# Reshaping a minibinder against cellulose synthase

The binder covers a surface made mostly of strands and loops, edged by a short helix, on a cellulose synthase sequence from Burkholderiales. Exposed aromatic and aliphatic side chains lie there among charged ones.

Target sequence: MESIIQILKLNDLKSGVSRKTGNPYEMQDAECLLLKEDGSIDQVGVLQVPKSLRDKALPGVYTGSFALHSNFASRRIEAVLTDLTPVPPGTYGTPKAPNPAKQA

The starting minibinder, 89 residues long: MSFKELFRKFIEFAERSNDLEEIAERLYRLLNGDVDLSPEGKELARRIMERLSDYPEAIVPYETPEGPNFIIRDKEKALKAFRRVLKEQ

The two are predicted to dock like this:
Amino acid sequence: MESIIQILKLNDLKSGVSRKTGNPYEMQDAECLLLKEDGSIDQVGVLQVPKSLRDKALPGVYTGSFALHSNFASRRIEAVLTDLTPVPPGTYGTPKAPNPAKQA
Amino acid sequence: MSFKELFRKFIEFAERSNDLEEIAERLYRLLNGDVDLSPEGKELARRIMERLSDYPEAIVPYETPEGPNFIIRDKEKALKAFRRVLKEQ
């Protein structure tokens, strides 16, 4: 499952100790735009960045790969970011307003 | 009884299973609940978790407040990663 995303900012690292396991944990979110195929903004949101991708999560435009997964503790279905592939120049390089002739 | 022995037995289970979600859930339970509470065992579990992040083609660990969760992407690659990580310990 792929989506076009723009990372605007990697937020501060959140760290703590799991009450369940006693192990330290780290979580990190990024402020993102979900982009439509024409490069226009679809949604604005926050995306958790797994540790394996933190070094790749610089501000920029990416094809983000996601997996749907049921959290083993909460049973909530989550969209987990699994890969970031930088967008080649010219693929989504010109964000445009939604088609103004038909949609407003 | 030791966490290292528990992890070895987990790998044997994973070798026999054809269900990636089953393998991931067993790993979740091993790392999040029913393990040796010794400081040595906890440290080994933490190191294994950290090392698995180096194999994103095989497995994607991600942290939650309830503990690490896992997506296994490829059984063969995950088994190789599990065996390699155990051997390094």

At the outset, the binder's second helix rests against the target's F72, while its two strands reach target residues Q48, H69, V80 and T82. All structures and binding effects described here come from computation, not measurement. Each step is compared with the parent sequence, the best design so far.

## Step 1: E50->I/E66->Q

E50->I/E66->Q brings a large predicted loss. In the parent, binder E50 in helix 3 grazes the target's K51, and loop residue E66 rests against target A73. Both replacements remove a negative charge, but the variant cannot be placed reliably, so its contacts offer no explanation. The parent stays.

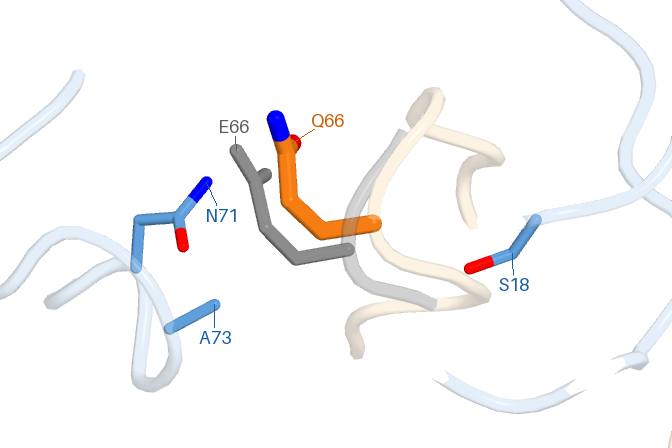
E66->Q near target S18, N71 and A73, with the old side chain gray, the new one orange and target residues blue. Each close-up shows one of several predicted models, with close polar atoms joined by dashes; the text follows the consensus of the predictions, so the two can differ.

## Step 2: E21->Y/V60->K

Computed binding goes down with E21->Y/V60->K. Binder E21 in helix 2 originally touches the target's F72, and V60 in strand 1 touches target T82. Putting a charge on a small nonpolar contact may be costly, but the variant's position is uncertain and the tyrosine could also be responsible. Neither is kept.

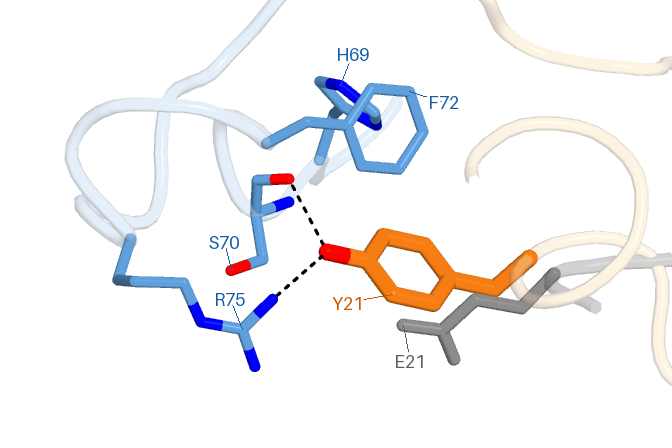
E21->Y near target H69, S70, F72 and R75.

## Step 3: E66->K/G67->P

E66->K/G67->P is predicted to diminish binding sharply. These binder loop residues lie against the target's A73 and, faintly, S18. Lysine reverses a charge, and proline restricts the backbone where glycine allowed freedom. Either might upset the loop, though no dependable complex emerges to show how. The parent stands.

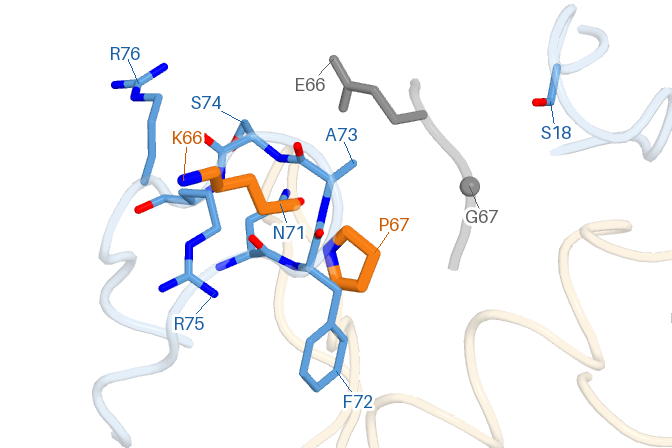
E66->K/G67->P laid onto the parent's pose, near target S18, N71, F72, A73, S74, R75 and R76.

## Step 4: S53->Y/V60->F

With S53->Y/V60->F, predicted affinity increases greatly. Binder position 53 in helix 3 trades contact with the target's S52 for contact with K51. Where V60 reached only target T82, F60 also reaches P50, S52 and L53, suggesting that the ring covers a partly nonpolar patch too wide for valine.

Elsewhere, binder R29 and E63 gain hydrogen bonds to the target backbone at F72 and K51 respectively, while E63 leaves target E26. The replacements share the credit, and this becomes the parent sequence.

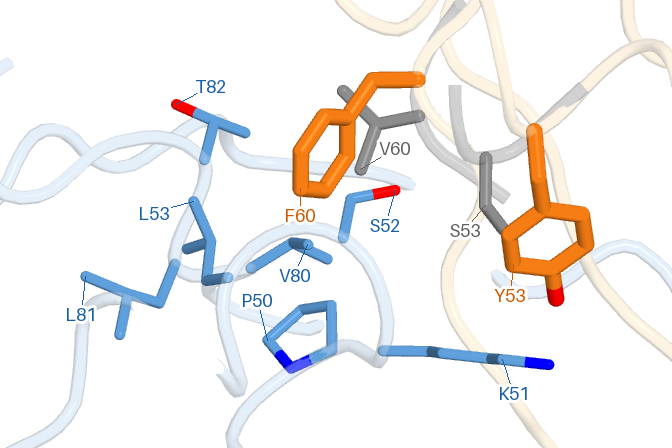
S53->Y/V60->F near target P50, K51, S52, L53, V80, L81 and T82.

## Step 5: E66->S/G67->Y

E66->S/G67->Y gives a steep predicted loss and is dropped. Binder E66 now lies against the target's K20 and A73, while G67 makes no lasting contact. The variant has no trustworthy placement. Every replacement of E66 has accompanied a large setback, which suggests the glutamate matters, although it never changes alone.

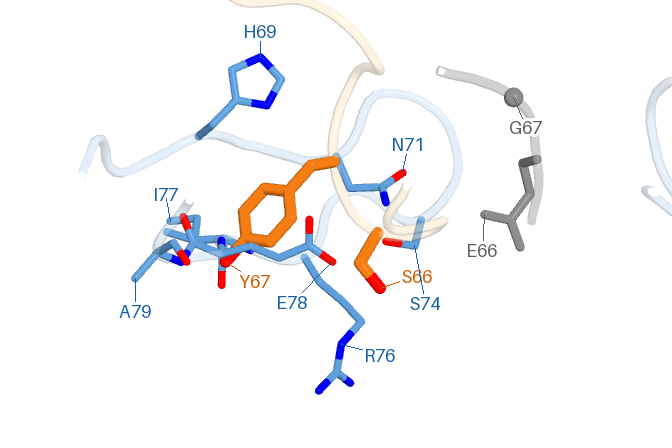
E66->S/G67->Y laid onto the parent's pose, near target H69, N71, S74, R76, I77, E78 and A79.

## Step 6: R29->I/N69->D

Computed binding falls a long way with R29->I/N69->D. Binder R29 in helix 2 and N69 in strand 2 both hydrogen-bond to the backbone of the target's F72. Neither isoleucine nor charged aspartate has a side-chain hydrogen-bond donor, which may outweigh any relief from removing R29's positive charge near target K20. The variant's placement is unresolved, and the parent remains.

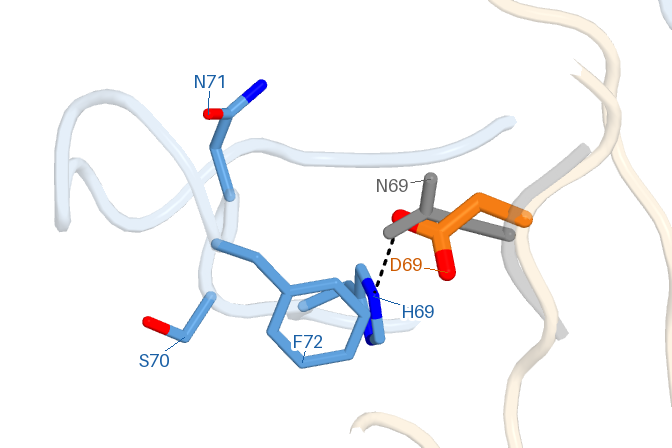
N69->D near target H69, S70, N71 and F72.

## Step 7: E21->F/E50->N

E21->F/E50->N is predicted to boost binding. Binder E21 only brushes the target's H69 and F72, whereas F21 sits against both and against S70. Position 50 has no persistent contact before or after, and binder E66 loses touch with target K20.

The added ring contact is the likelier cause, though it is not isolated. It also hints that step 2 suffered from K60 or the tyrosine's hydroxyl rather than from a ring at 21. Both replacements are carried forward.

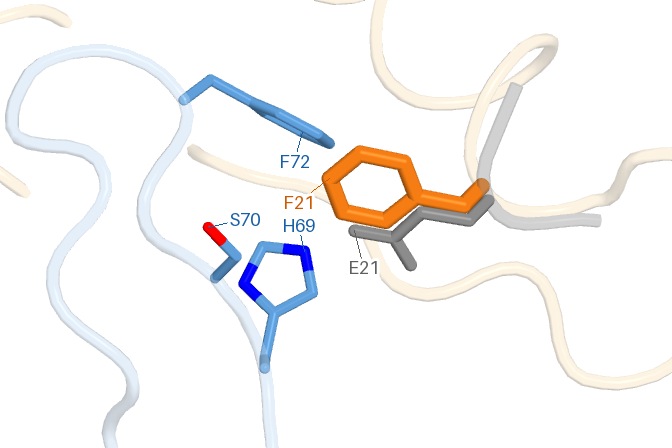
E21->F near target H69, S70 and F72.

## Step 8: E25->A/R73->L

Predicted affinity decreases strongly with E25->A/R73->L. Binder A25 in helix 2 still touches the target's F72, but loop residue L73 cannot make the arginine's hydrogen bond to the backbone of target T82. The binder also loses hydrogen bonds from R29 to target F72 and from F70 to target H69. The disturbance seems to spread beyond the replaced residues, and the pair is discarded.

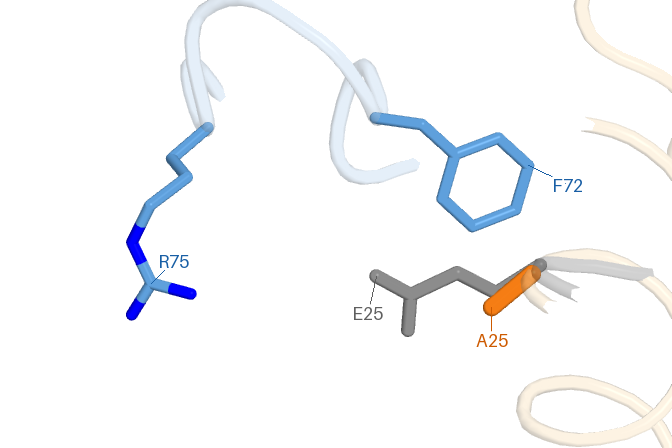
E25->A near target F72 and R75.

## Step 9: F21->S/N32->S

F21->S/N32->S produces a predicted loss, leaving the parent in place. Small, polar S21 on the binder only skims the target's F72 and gives up H69 and S70. Position 32, also in helix 2, goes from grazing target T21 to grazing T21 and N23. The lost ring contact is the more plausible cause, consistent with step 7.

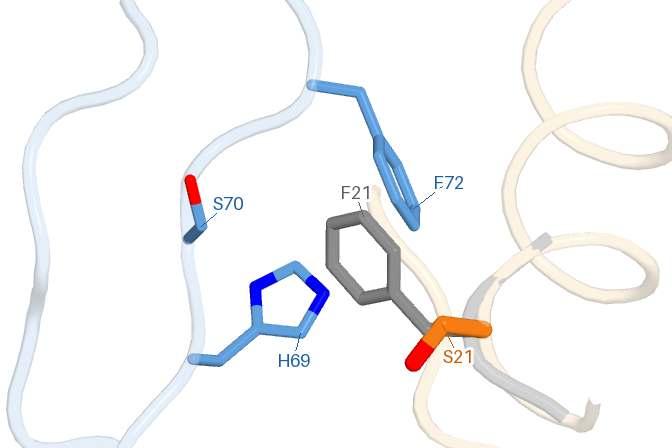
F21->S near target H69, S70 and F72.

## Step 10: K4->E/F82->L

Computed binding goes up with K4->E/F82->L. These binder positions, in helices 1 and 4, make no sustained contact with the target in either form, so the interface does not explain the gain. An effect on the binder's own fold or charge is possible. This variant becomes the parent sequence.

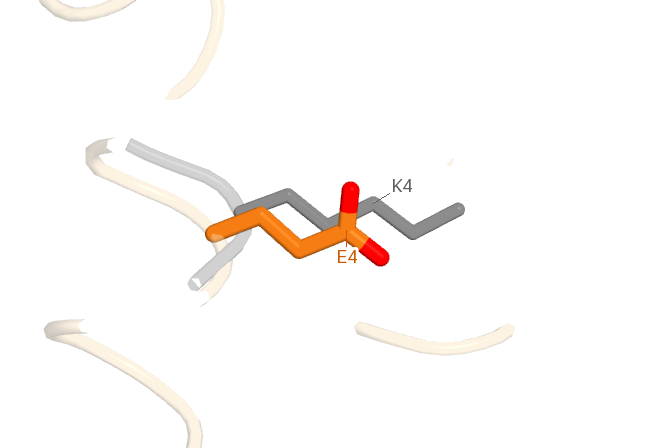
K4->E, with no target residue near enough to be drawn.

## Step 11: R29->K/N69->Y

R29->K/N69->Y is predicted to diminish binding greatly. Binder K29 keeps the charge but loses contact with the target. Y69 lies against target H69, N71 and F72, yet lacks the asparagine's hydrogen bond. Both bonds to the target's F72 backbone are therefore gone, suggesting that charge and bulk cannot stand in for well-placed donors. The parent is retained.

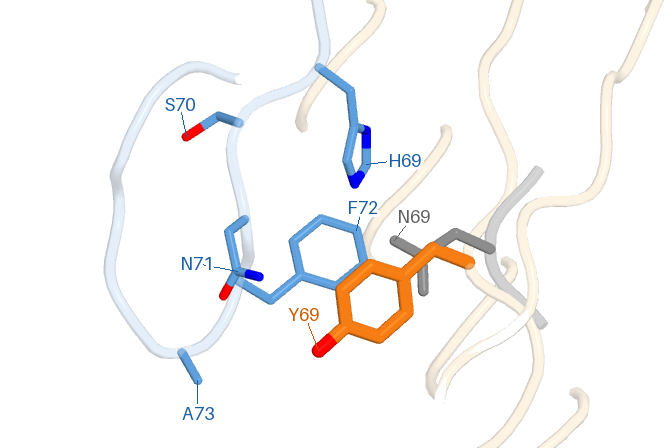
N69->Y near target H69, S70, N71, F72 and A73.

## Step 12: V35->E/R73->K

V35->E/R73->K leaves predicted affinity essentially unchanged and is not adopted. Binder loop position 35 stays clear of the target. K73 merely brushes target A67 and loses the hydrogen bond to T82. That bond thus appears dispensable, and its removal alone probably does not explain step 8.

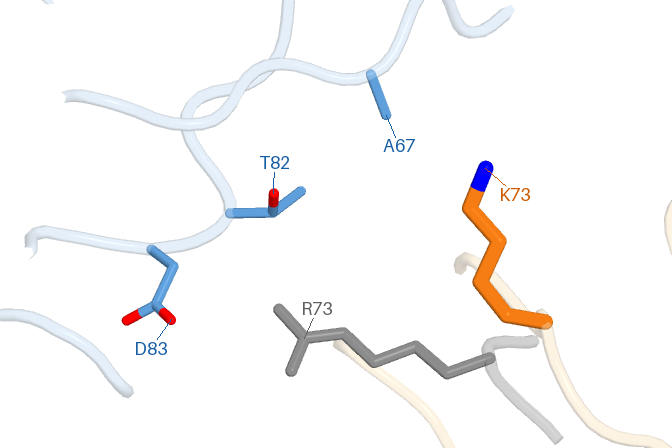
R73->K near target A67, T82 and D83.

## Step 13: T64->D/N69->D

A large predicted loss follows T64->D/N69->D, and the parent stays. Binder loop residue T64 lightly touches the target's Y25, M27 and N71, whereas D64 meets F72 as the whole binder shifts. D69 loses the target altogether, and binder F21 leaves target H69 and S70 and reaches R75. As in step 6, the missing amide donor at 69 is a plausible contributor.

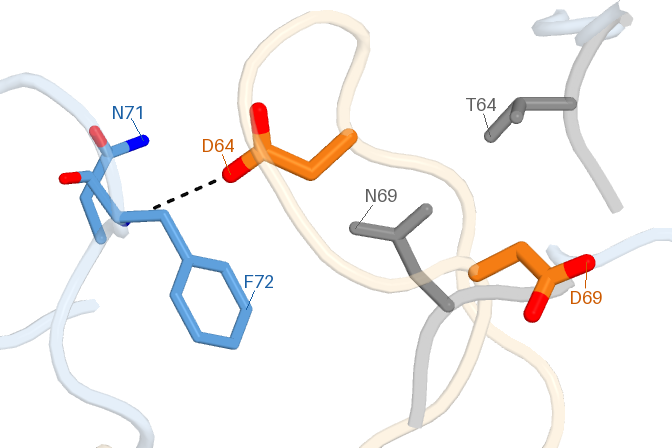
T64->D/N69->D near target N71 and F72, with the old binder laid onto the new pose.

## Step 14: E25->R/E63->D

Predicted affinity decreases with E25->R/E63->D. Binder R25 still rests on the target's F72. In strand 1, D63 keeps its backbone hydrogen bond to target Q48 but loses the glutamate's contact with K51, including the bond to that residue's backbone. Aspartate is one carbon shorter and may simply not reach. Neither replacement is kept.

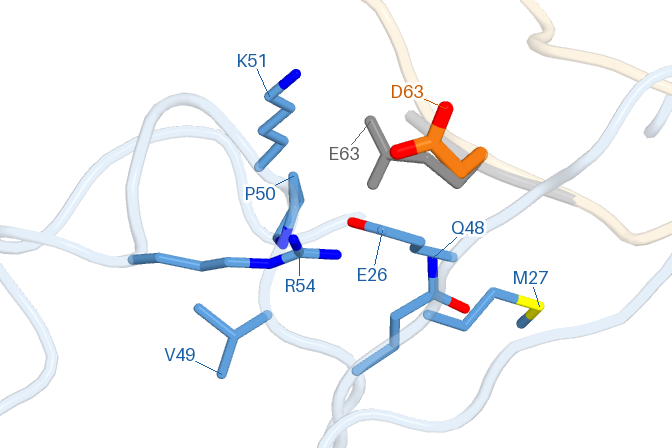
E63->D near target E26, M27, Q48, V49, P50, K51 and R54.

## Step 15: P65->E/R73->L

With P65->E/R73->L, computed binding goes down. Binder loop residue E65 retains contact with the target's S18 and Y25 and forms a salt bridge with K14, but loses M27. L73 again lacks the bond to target T82. The new salt bridge apparently cannot offset the lost contacts or, perhaps, the loss of proline's rigidity. The parent stands.

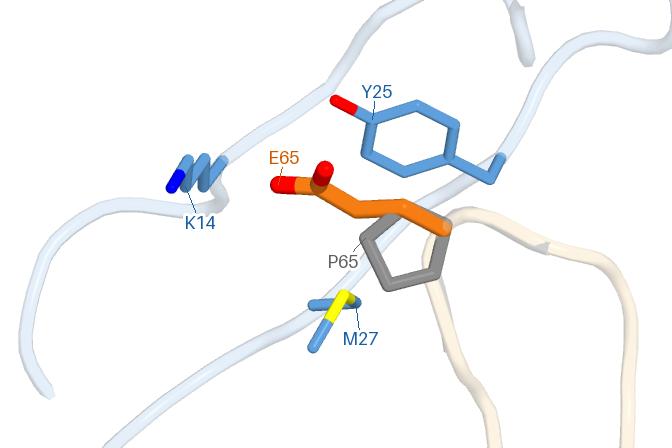
P65->E near target K14, Y25 and M27.

## Step 16: D34->E/P65->Y

D34->E/P65->Y leads to a large predicted loss and is set aside. Binder Y65 preserves proline's contacts with the target's S18, Y25 and M27, but loop residue E34 loses the aspartate's salt bridge with target K20. Hydrogen bonds from binder Y28 to target K20 and from Y62 to target E78 also vanish, although binder E63 gains a salt bridge with target R54. The longer acid or altered loop geometry could each be responsible.

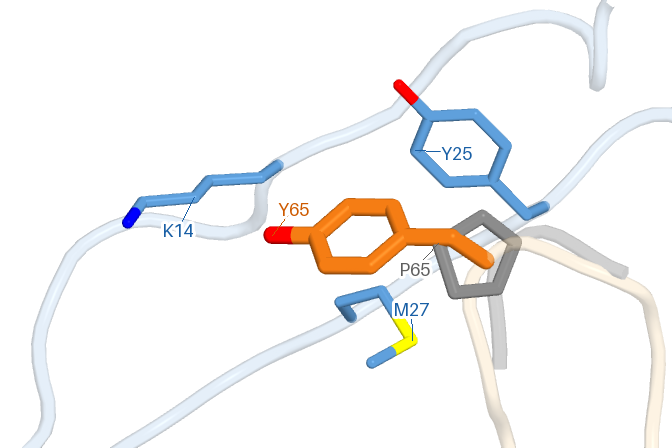
P65->Y near target K14, Y25 and M27.

## The resulting design

The best design overall comes from step 10 and carries K4->E/E21->F/E50->N/S53->Y/V60->F/F82->L. Its interface is modelled with confidence, and it represents a large predicted gain over the start.

Final sequence: MSFEELFRKFIEFAERSNDLFEIAERLYRLLNGDVDLSPEGKELARRIMNRLYDYPEAIFPYETPEGPNFIIRDKEKALKALRRVLKEQ

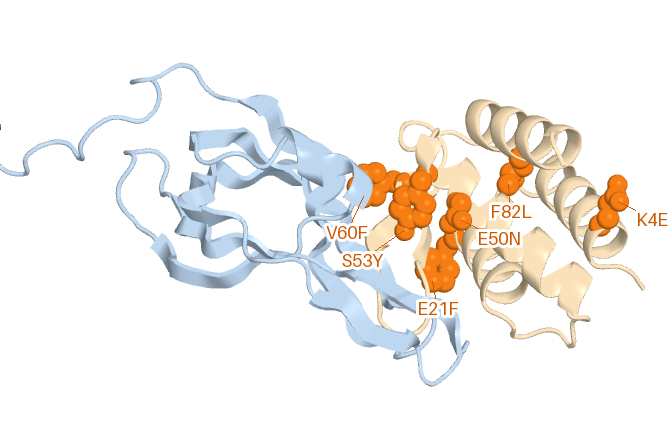
The final complex, with the target pale blue, the binder pale orange and side chains that differ from the start as orange spheres.

## What this target wants from a binder

The predictions favor aromatic cover on two patches: binder F21 against the target's H69, S70 and F72, and binder F60 against the target's P50, S52, L53 and T82, with binder Y53 beside target K51. Between them, binder Y62 and I71 rest on the target's H69 and V80.

The favored polar contacts appear to depend on exact geometry. Binder R29 and N69 supply hydrogen bonds to the target's F72 backbone, E63 reaches target K51, and D34 pairs with target K20. The binder's loop fares best with P65, E66 and G67 intact, while position 73 seems to tolerate lysine.

The predictions argue against serine at binder position 21, lysine at 60, aspartate or tyrosine at 69, leucine at 73, and changing the length of the acids at 34 and 63. Because every replacement comes with a partner, these single-position preferences remain inferences.